Shaping a minibinder against a DUF2299 protein

An exposed sheet poses a chemical problem: a binder must cover its greasy side chains while satisfying the polar groups among and around them. Here the sheet belongs to a DUF2299 domain-containing protein from Sulfolobaceae, and the binder is an 88-residue helical design. All structures and outcomes are computational predictions, untested by experiment.

Target: MFDKSVDKQIEDWLRELGLVASRPPQAKEFFHVVATPPQGGPTISVVRVNDSSKFYIIAMGIGIHPTHVSALMALNREERIKFIIDLQLEALRYGVDFVALPPNQEIPNVIQVSKPIFIDGLTANEFINTLLNVRNAGVSIMLKFTQRFGPYEPQQQTSLKYT

Starting binder: QLYYFSKDGWKYRSDKIAAALILLIALIAEEDGNDEESVEEVKKLVKEIFEELGLDPDNIDEFFEELKDSVEDVAKDIKEAARKRRRR

Predicted complex (target, then binder):
């Protein structure tokens, strides 16, 4: 049996990190908090699927800008495969899981990095370190796109707005 | 990237995609999370998300199975980790 006080503790830890924690309107039967940097930037989700679940998943979803999708499409197959493997290696370096969508496609539209955290003995240290690893993997992947293809919006000329 | 989607609606779609994938991974990883209502709710979310991306799958059941296969290794890792922690 799960004590919902851990859900509250996670929200408190997110706020202590300076993140804005909000609940999406459609999270009726599961715990879902979206953590947003106050000035905008990449958001991170923390989800627990039901009251009997013994873990949360911390995840960052990376939507690939259409300009970068087109750049991926313009690569020959060998260079595209090398680039995708390089992204997977970034997730591996941070010890987080990697999923690309749509499934079974050479050109992803979304990449998600994620890692579970377990309720038993959960500490602030474990939560914060896991959250940072997920965040850093996601940011590293976004930077790989910019490094390879340049900024996704030429008129802005700013890097990813994730500070 | 969720941040750079906020002006064009991409941020909201990426948030929904993240939620659907996390729920799917957790559903597969839970030993008792396989009831038909939970599965159908996840399928509905997946359909809504892909419609927003302009990716309207012809057969949602087949697409859902492909998605399950793509996250299976993540779900297996969660299952194994959960089993090891139950020995406390």
């Amino acid at each position: 049996m799960f004590d919902k006080s851990v859900d509250k503790q996670i929200e408190d830890w997110l706020r202590e990190l300076g993140l804005v924690a909000s609940r999406p309107p459609q999270a009726k039967e599961f715990f879902h908090v979206v953590a947003t940097p106050p000035q905008g930037g990449p958001t991170i989700s923390v989800v627990r699927v039901n009251d009997s679940s013994k873990f949360y998943i911390i995840a960052m979803g990376i939507g690939i800008h259409p300009t970068h999708v087109s750049a991926l499409m313009a690569l020959n197959r060998e260079e595209r495969i090398k680039f995708i493997i390089d992204l997977q290696l970034e997730a591996l370096r941070y010890g987080v899981d990697f999923v690309a969508l749509p499934p079974n496609q050479e050109i992803p539209n979304v990449i998600q990095v994620s890692k579970p955290i377990f309720i038993d003995g959960l500490t602030a240290n474990e939560f914060i370190n896991t959250l940072l690893n997920v965040r850093n993997a996601g940011v590293s992947i976004m930077l790989k796109f910019t490094q390879r293809f340049g900024p996704y919006e030429p008129q802005q000329q700013t890097s990813l707005k994730y500070t | 990237q969720l941040y750079y989607f906020s002006k064009d609606g991409w941020k909201y779609r990426s948030d929904k995609i993240a939620a659907a994938l996390i729920l799917l991974i957790a559903l597969i990883a839970e030993e008792d999370g396989n009831d038909e209502e939970s599965v159908e709710e996840v399928k509905k979310l997946v359909k809504e998300i892909f419609e927003e991306l302009g990716l309207d799958p012809d057969n949602i059941d087949e697409f859902f199975e492909e998605l399950k296969d793509s996250v299976e290794d993540v779900a297996k890792d969660i299952k194994e980790a959960a089993r090891k922690r139950r020995r406390r």

Each round edits the binder and compares it with the reference, the best design so far.

Round 1 tries L21A/A81E. Leu21, in the first helix, rests on target Leu101 and Gln112, and Ala81, in the third, on target Phe118. Predicted affinity increases greatly, making this the reference. The binder shifts, with Ala21 still on Leu101 and Glu81 on Phe118. A smaller residue at 21 may let the helix settle, though either edit could be responsible.

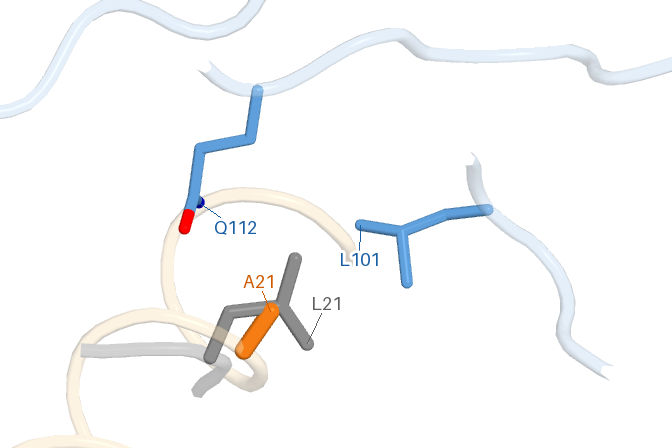
L21A beside target Leu101 and Gln112, with the old side chain gray, the new one orange and target residues blue. Here and below, any dashes link polar atoms that lie close in one sampled model; some don't hold up in repeat predictions, and the text doesn't count them.

Round 2 makes F5V in the opening loop, where Phe5 now lies against target Asn109. The edit is predicted to destabilize the complex. Val5 finds no lasting partner and the binder moves, suggesting that valine is too short to anchor this loop.

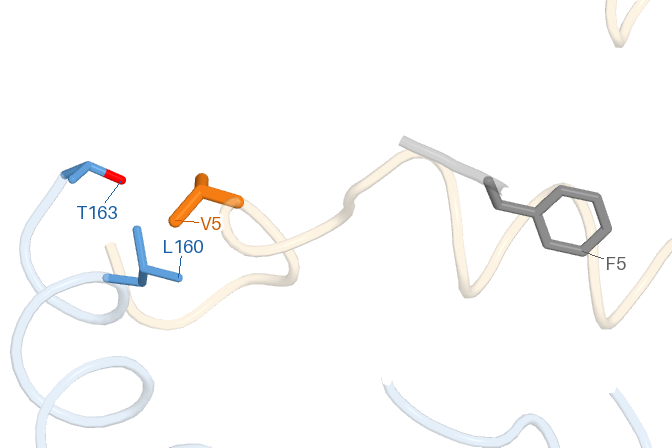
F5V with target Leu160 and Thr163, the old binder laid onto the new pose.

Round 3 combines I22V/L23I/A29R/E66R. Ile22 covers target Val47, Ile57 and Ala59; Leu23 meets target Phe30 and Val47; Ala29 touches target Phe55; and Glu66 contacts target Pro103 and hydrogen-bonds to Asn104. Predicted affinity decreases sharply. No reliable binding arrangement emerges, so the cause stays open.

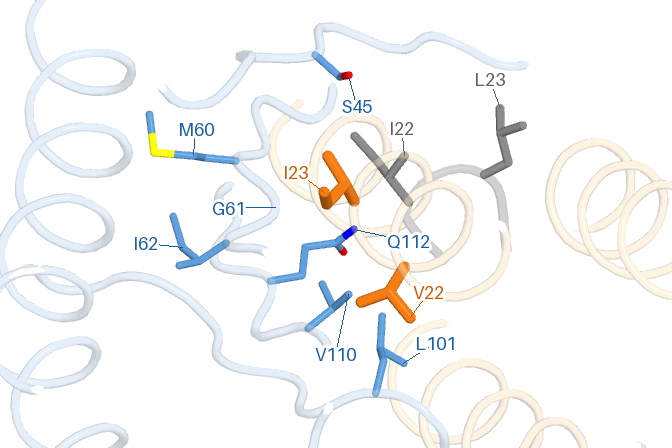
I22V/L23I overlaid on the earlier pose, near target Ser45, Leu101, Val110 and Gln112.

Round 4 tests L23Y alone, replacing the leucine against target Phe30 and Val47. This is predicted to destabilize the complex severely. The binder's placement becomes uncertain, perhaps because the ring is too bulky here.

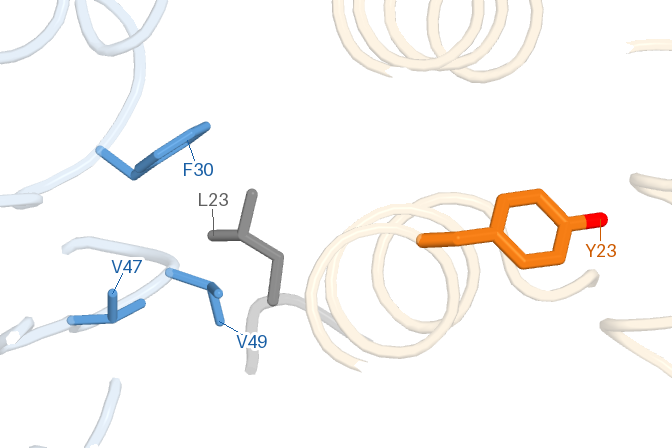
L23Y overlaid on the earlier pose, with target Phe30, Val47 and Val49.

Round 5 pairs G33P/E66R. Gly33 is a loop residue without a regular partner, while Glu66 meets target Pro103 and Asn104. Predicted affinity decreases steeply, and the model cannot place the binder confidently. Proline could strain the loop, or arginine could forfeit the hydrogen bond.

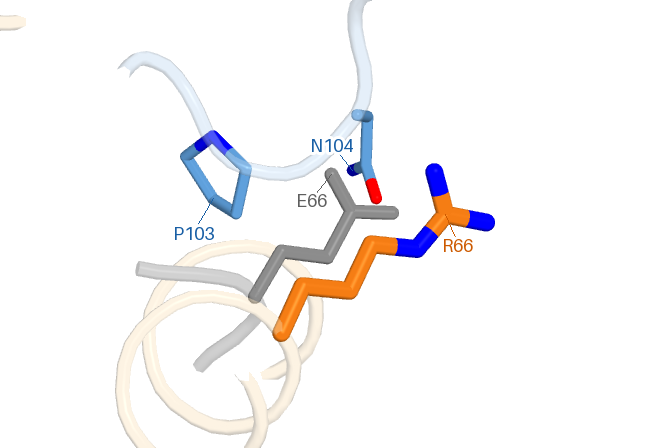
E66R beside target Pro103 and Asn104.

Round 6 introduces A18S in the first helix, where Ala18 hydrogen-bonds through its backbone to target Gln112. Predicted affinity increases, and the edit is kept. Ser18 hydrogen-bonds to Gln112, and binder Phe5 gains a backbone bond to target Asn109. A hydroxyl probably suits this polar spot while adding little bulk.

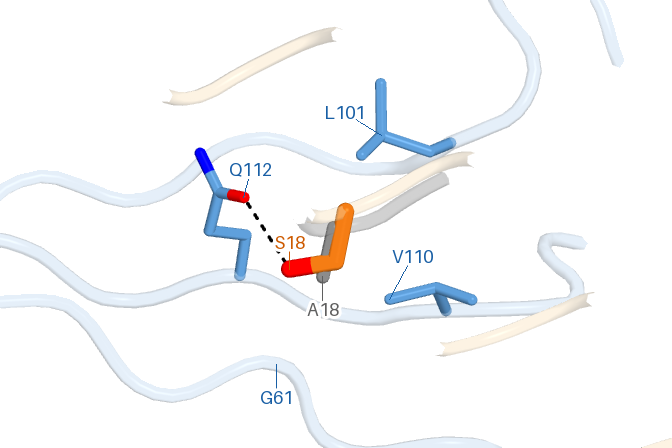
A18S among target Gly61, Leu101, Val110 and Gln112.

Round 7 applies Y3L/E30D to two loops. Tyr3 touches target Pro102 and makes backbone bonds to Gln105 and Asn109; Glu30 touches target Val49 and hydrogen-bonds to Ser53. The pair is predicted to stabilize the complex and joins the reference. Leu3 meets target Met73, and Asp30 bonds to both Asn50 and Ser53. The shorter acid may fit that polar target loop better, although neither edit is tested alone.

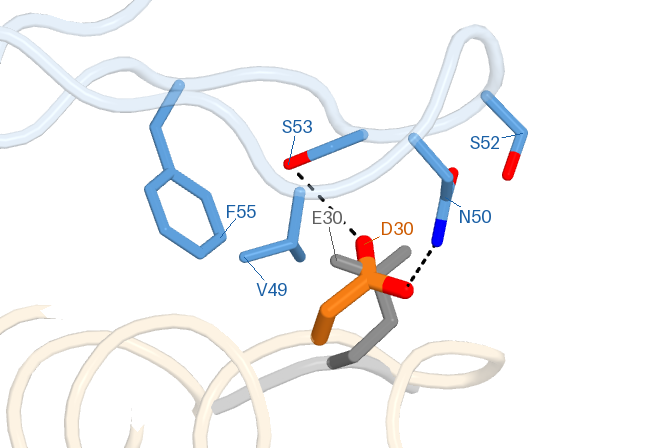
E30D with target Val49, Asn50, Ser52, Ser53 and Phe55.

Round 8 brings S14D/S18R/A19I/E37P. Ser14 grazes target Gly63, Asn109 and Val110, Ser18 bonds to target Gln112, Ala19 brushes target His32, and Glu37 has no consistent contact. A large decrease in predicted affinity follows, without a dependable structure. Arginine crowding position 18 is one possible cause.

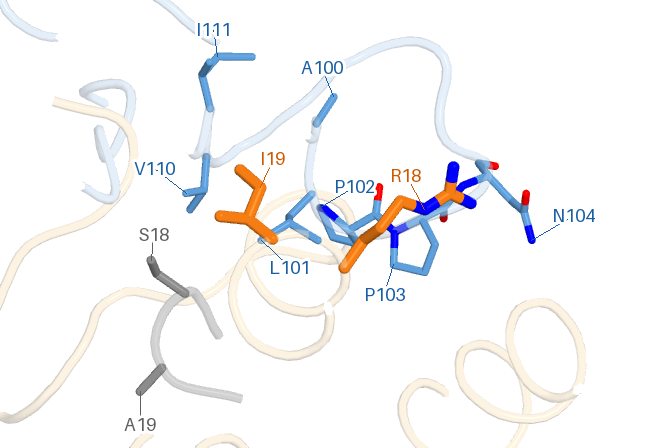
S18R/A19I overlaid on the earlier pose, near target Leu101, Pro102 and Val110.

Round 9 tries W10Y/S14R/I22T/S38Y. Trp10 spans target Gly63 through Pro66, with Ser14 lightly touching nearby; Ile22 meets target Val47, Ala59 and Gln112; and Ser38 rests on target Phe30. The set is predicted to destabilize the complex greatly and leaves the docking unresolved. Reduced hydrophobic cover at 10 and 22 may contribute.

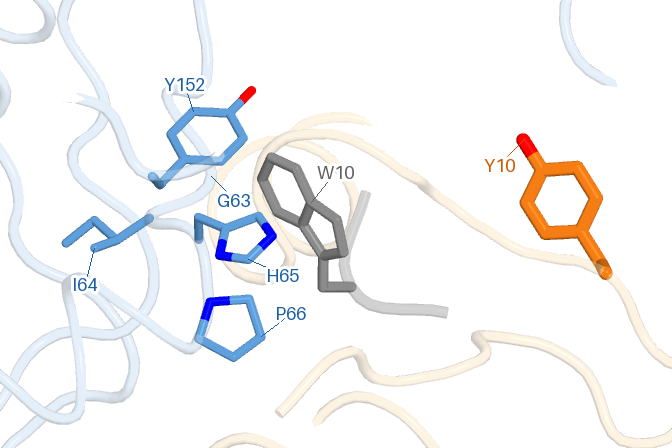
W10Y overlaid on the earlier pose, with target Gly63, Ile64, His65 and Pro66.

Round 10 makes I22L/L23I/D32E/D35N. Ile22 contacts target Val47, Ala59 and Gln112, and Leu23 target Phe30 and Val47. In the following loop, Asp32 skims target Asn50 and Ser52, while Asp35 lacks a partner. Predicted affinity increases, and all four edits carry forward. On the target, Leu22 covers Ser45, Val47, Ile57 and Ala59, Ile23 keeps Phe30, Glu32 reaches Ser52, and Asn35 hydrogen-bonds to Asn50 and the Val49 backbone. Better sheet coverage and the amide's ability to donate hydrogen bonds may both help. L23I also appeared in round 3, a reminder that a group's outcome need not apply to each member.

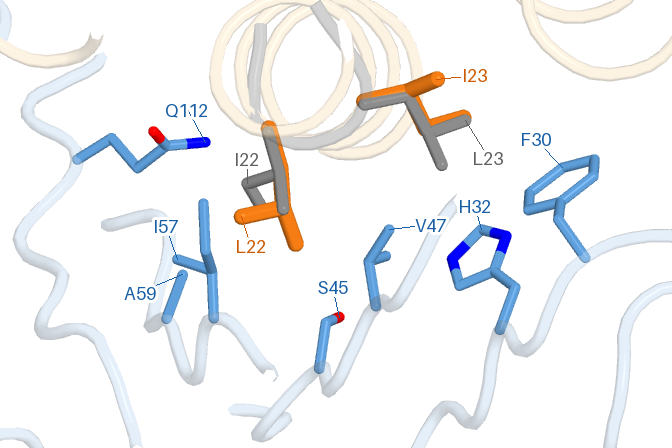
I22L/L23I against target Phe30, Ser45, Val47, Ile57 and Ala59.

Round 11 combines L2I/A21V/E32K/E41L. The original residues touch, respectively, target Gln105 and Ile107, Leu101, Ser52, and Phe30. Predicted affinity decreases drastically. With no trustworthy model of the complex, added bulk at 21 and charge reversal at 32 are only suspects.

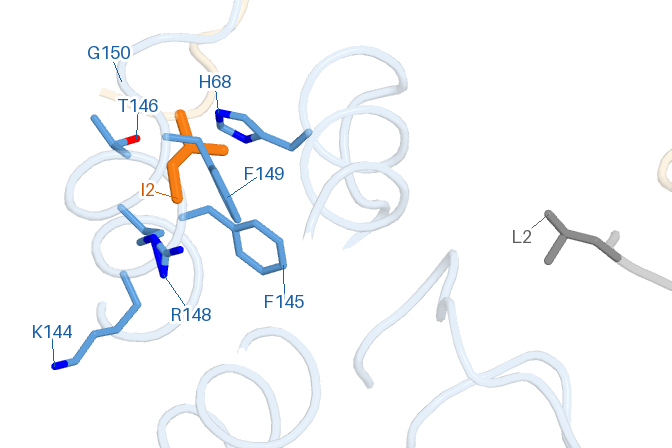
L2I overlaid on the earlier pose, near target His68, Phe145 and Phe149.

Round 12 tests L2N, changing the leucine against target Gln105 and Ile107. Predicted affinity is essentially unchanged, and the reference stands. Asn2 keeps Gln105 but loses Ile107, suggesting that this hydrophobic contact matters little.

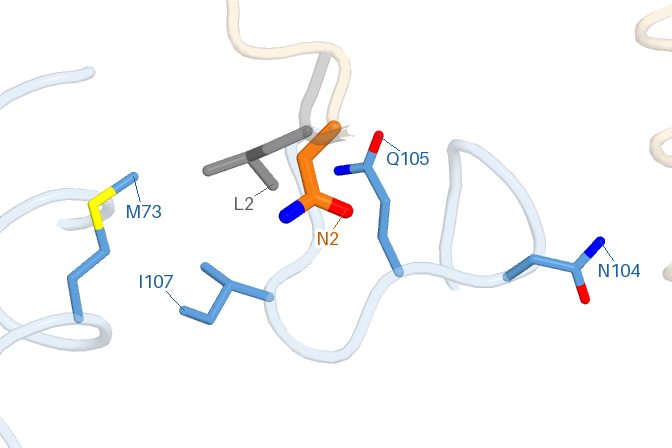
L2N with target Met73, Asn104, Gln105 and Ile107.

Round 13 makes A26L in the first helix, where Ala26 faces target Val49. The edit is predicted to destabilize the complex strongly. Leu26 reaches target Val47, Arg48, Val49, Phe55 and Ile57, yet the binder's opening loop loses contacts with target Gln105 and Val69. The larger side chain may wedge the helix out of position, gaining local contact at a distant cost.

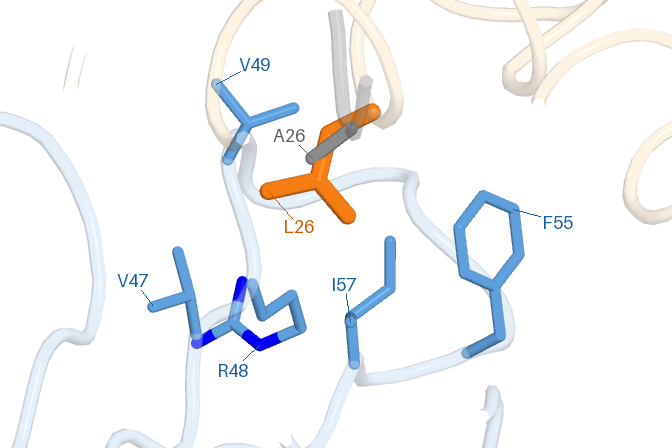
A26L against target Val47, Arg48, Val49, Phe55 and Ile57.

Round 14 pairs E37P/D77R. Glu37, in the second helix, now touches target Glu29, while Asp77, in the third, has no persistent partner. Predicted affinity decreases greatly, and no clear binding mode remains. The contacts do not explain this, though proline may disturb its helix.

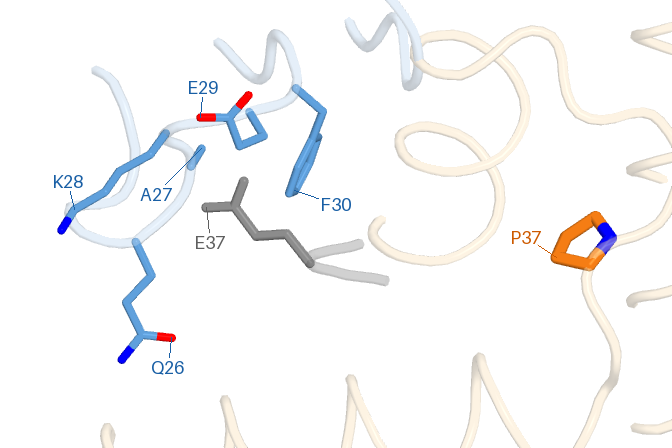
E37P overlaid on the earlier pose, beside target Gln26 through Phe30.

Round 15 tries Y4R/V74M. Tyr4 lies on target Val69 and Met73 and hydrogen-bonds to Ser70 and the Pro66 backbone; Val74 touches target Asp97. Strong destabilization is predicted, with the binder's position in doubt. Arginine probably cannot reproduce tyrosine's ring and hydroxyl, but Met74 may share the blame.

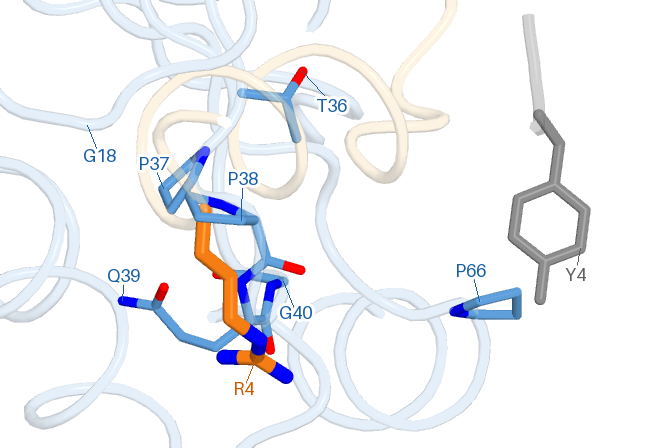
Y4R overlaid on the earlier pose, near target Pro37, Pro38, Gln39 and Pro66.

Round 16 applies A21V/E81N, where Ala21 meets target Leu101 and Glu81 meets target Phe118. Predicted affinity decreases sharply, again without a credible arrangement. Every comparison involving position 21 favors alanine, consistent with tight space, but none isolates it.

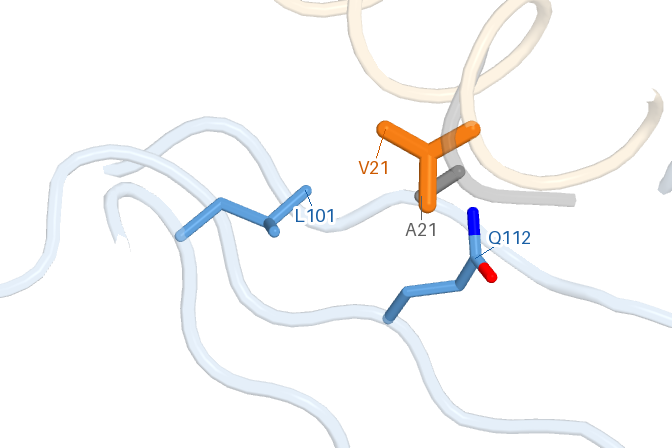
A21V beside target Leu101 and Gln112.

Round 17 makes A19E/S38A. Ala19 lightly contacts target His32, and Ser38 rests on target Phe30. Predicted affinity holds about level, so the reference stays. Glu19 hydrogen-bonds to target His32 and Ser45, and Ala38 touches Phe30 and Val49. Contacts lost between the opening loop and target Gln105 and Val69 may cancel these gains.

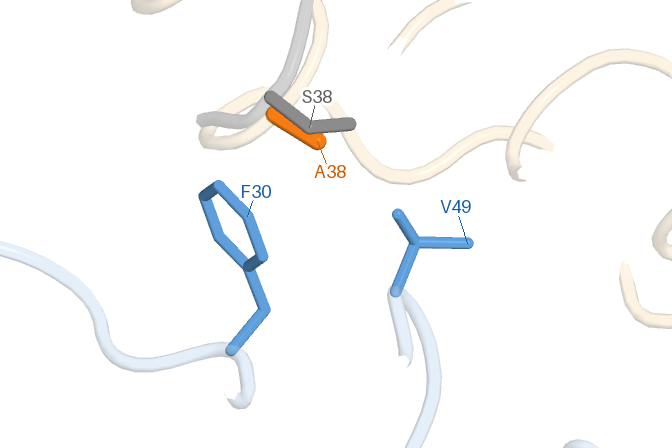
S38A with target Phe30 and Val49.

The best design is that of round 10, carrying Y3L/A18S/L21A/I22L/L23I/E30D/D32E/D35N/A81E. Its modelled interface is confident, and its predicted affinity is far above the starting binder's.

Final binder: QLLYFSKDGWKYRSDKISAAALILIALIADEEGNNEESVEEVKKLVKEIFEELGLDPDNIDEFFEELKDSVEDVAKDIKEEARKRRRR

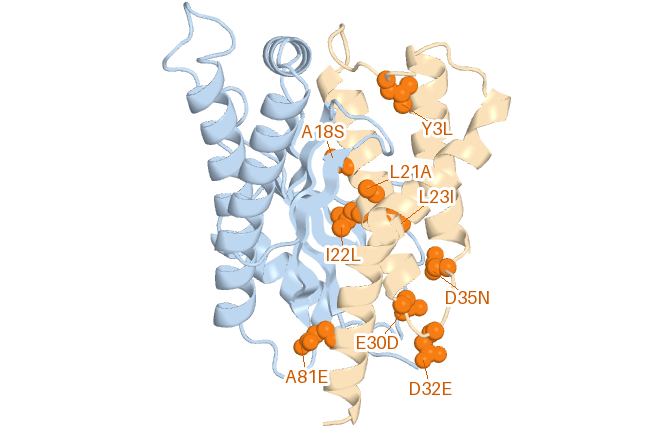
The final complex, with the target pale blue, the binder pale orange and side chains changed from the start as orange spheres.

For this target, the predictions favor a first helix fitted closely to the sheet: aliphatic residues at binder positions 22 and 23 over target Val47, Ile57, Ala59 and Phe30, alanine at 26 and probably 21, and serine at 18 beside target Gln112. The binder's third helix adds cover, with Ile78 on target Phe55, Ile57 and Pro116, and Glu81 and Arg85 on target Phe118.

At the edges, the favored designs keep aromatic binder residues Tyr4, Phe5 and Trp10, and offer short polar side chains, Asp30 and Asn35, to the target loop around Asn50. The predictions argue most directly against leucine at 26, tyrosine at 23 and valine at 5. Prolines at 33 and 37 and the added arginines also fare poorly, though only in combinations. Extra contacts appear worthwhile only when the rest of the binder stays seated.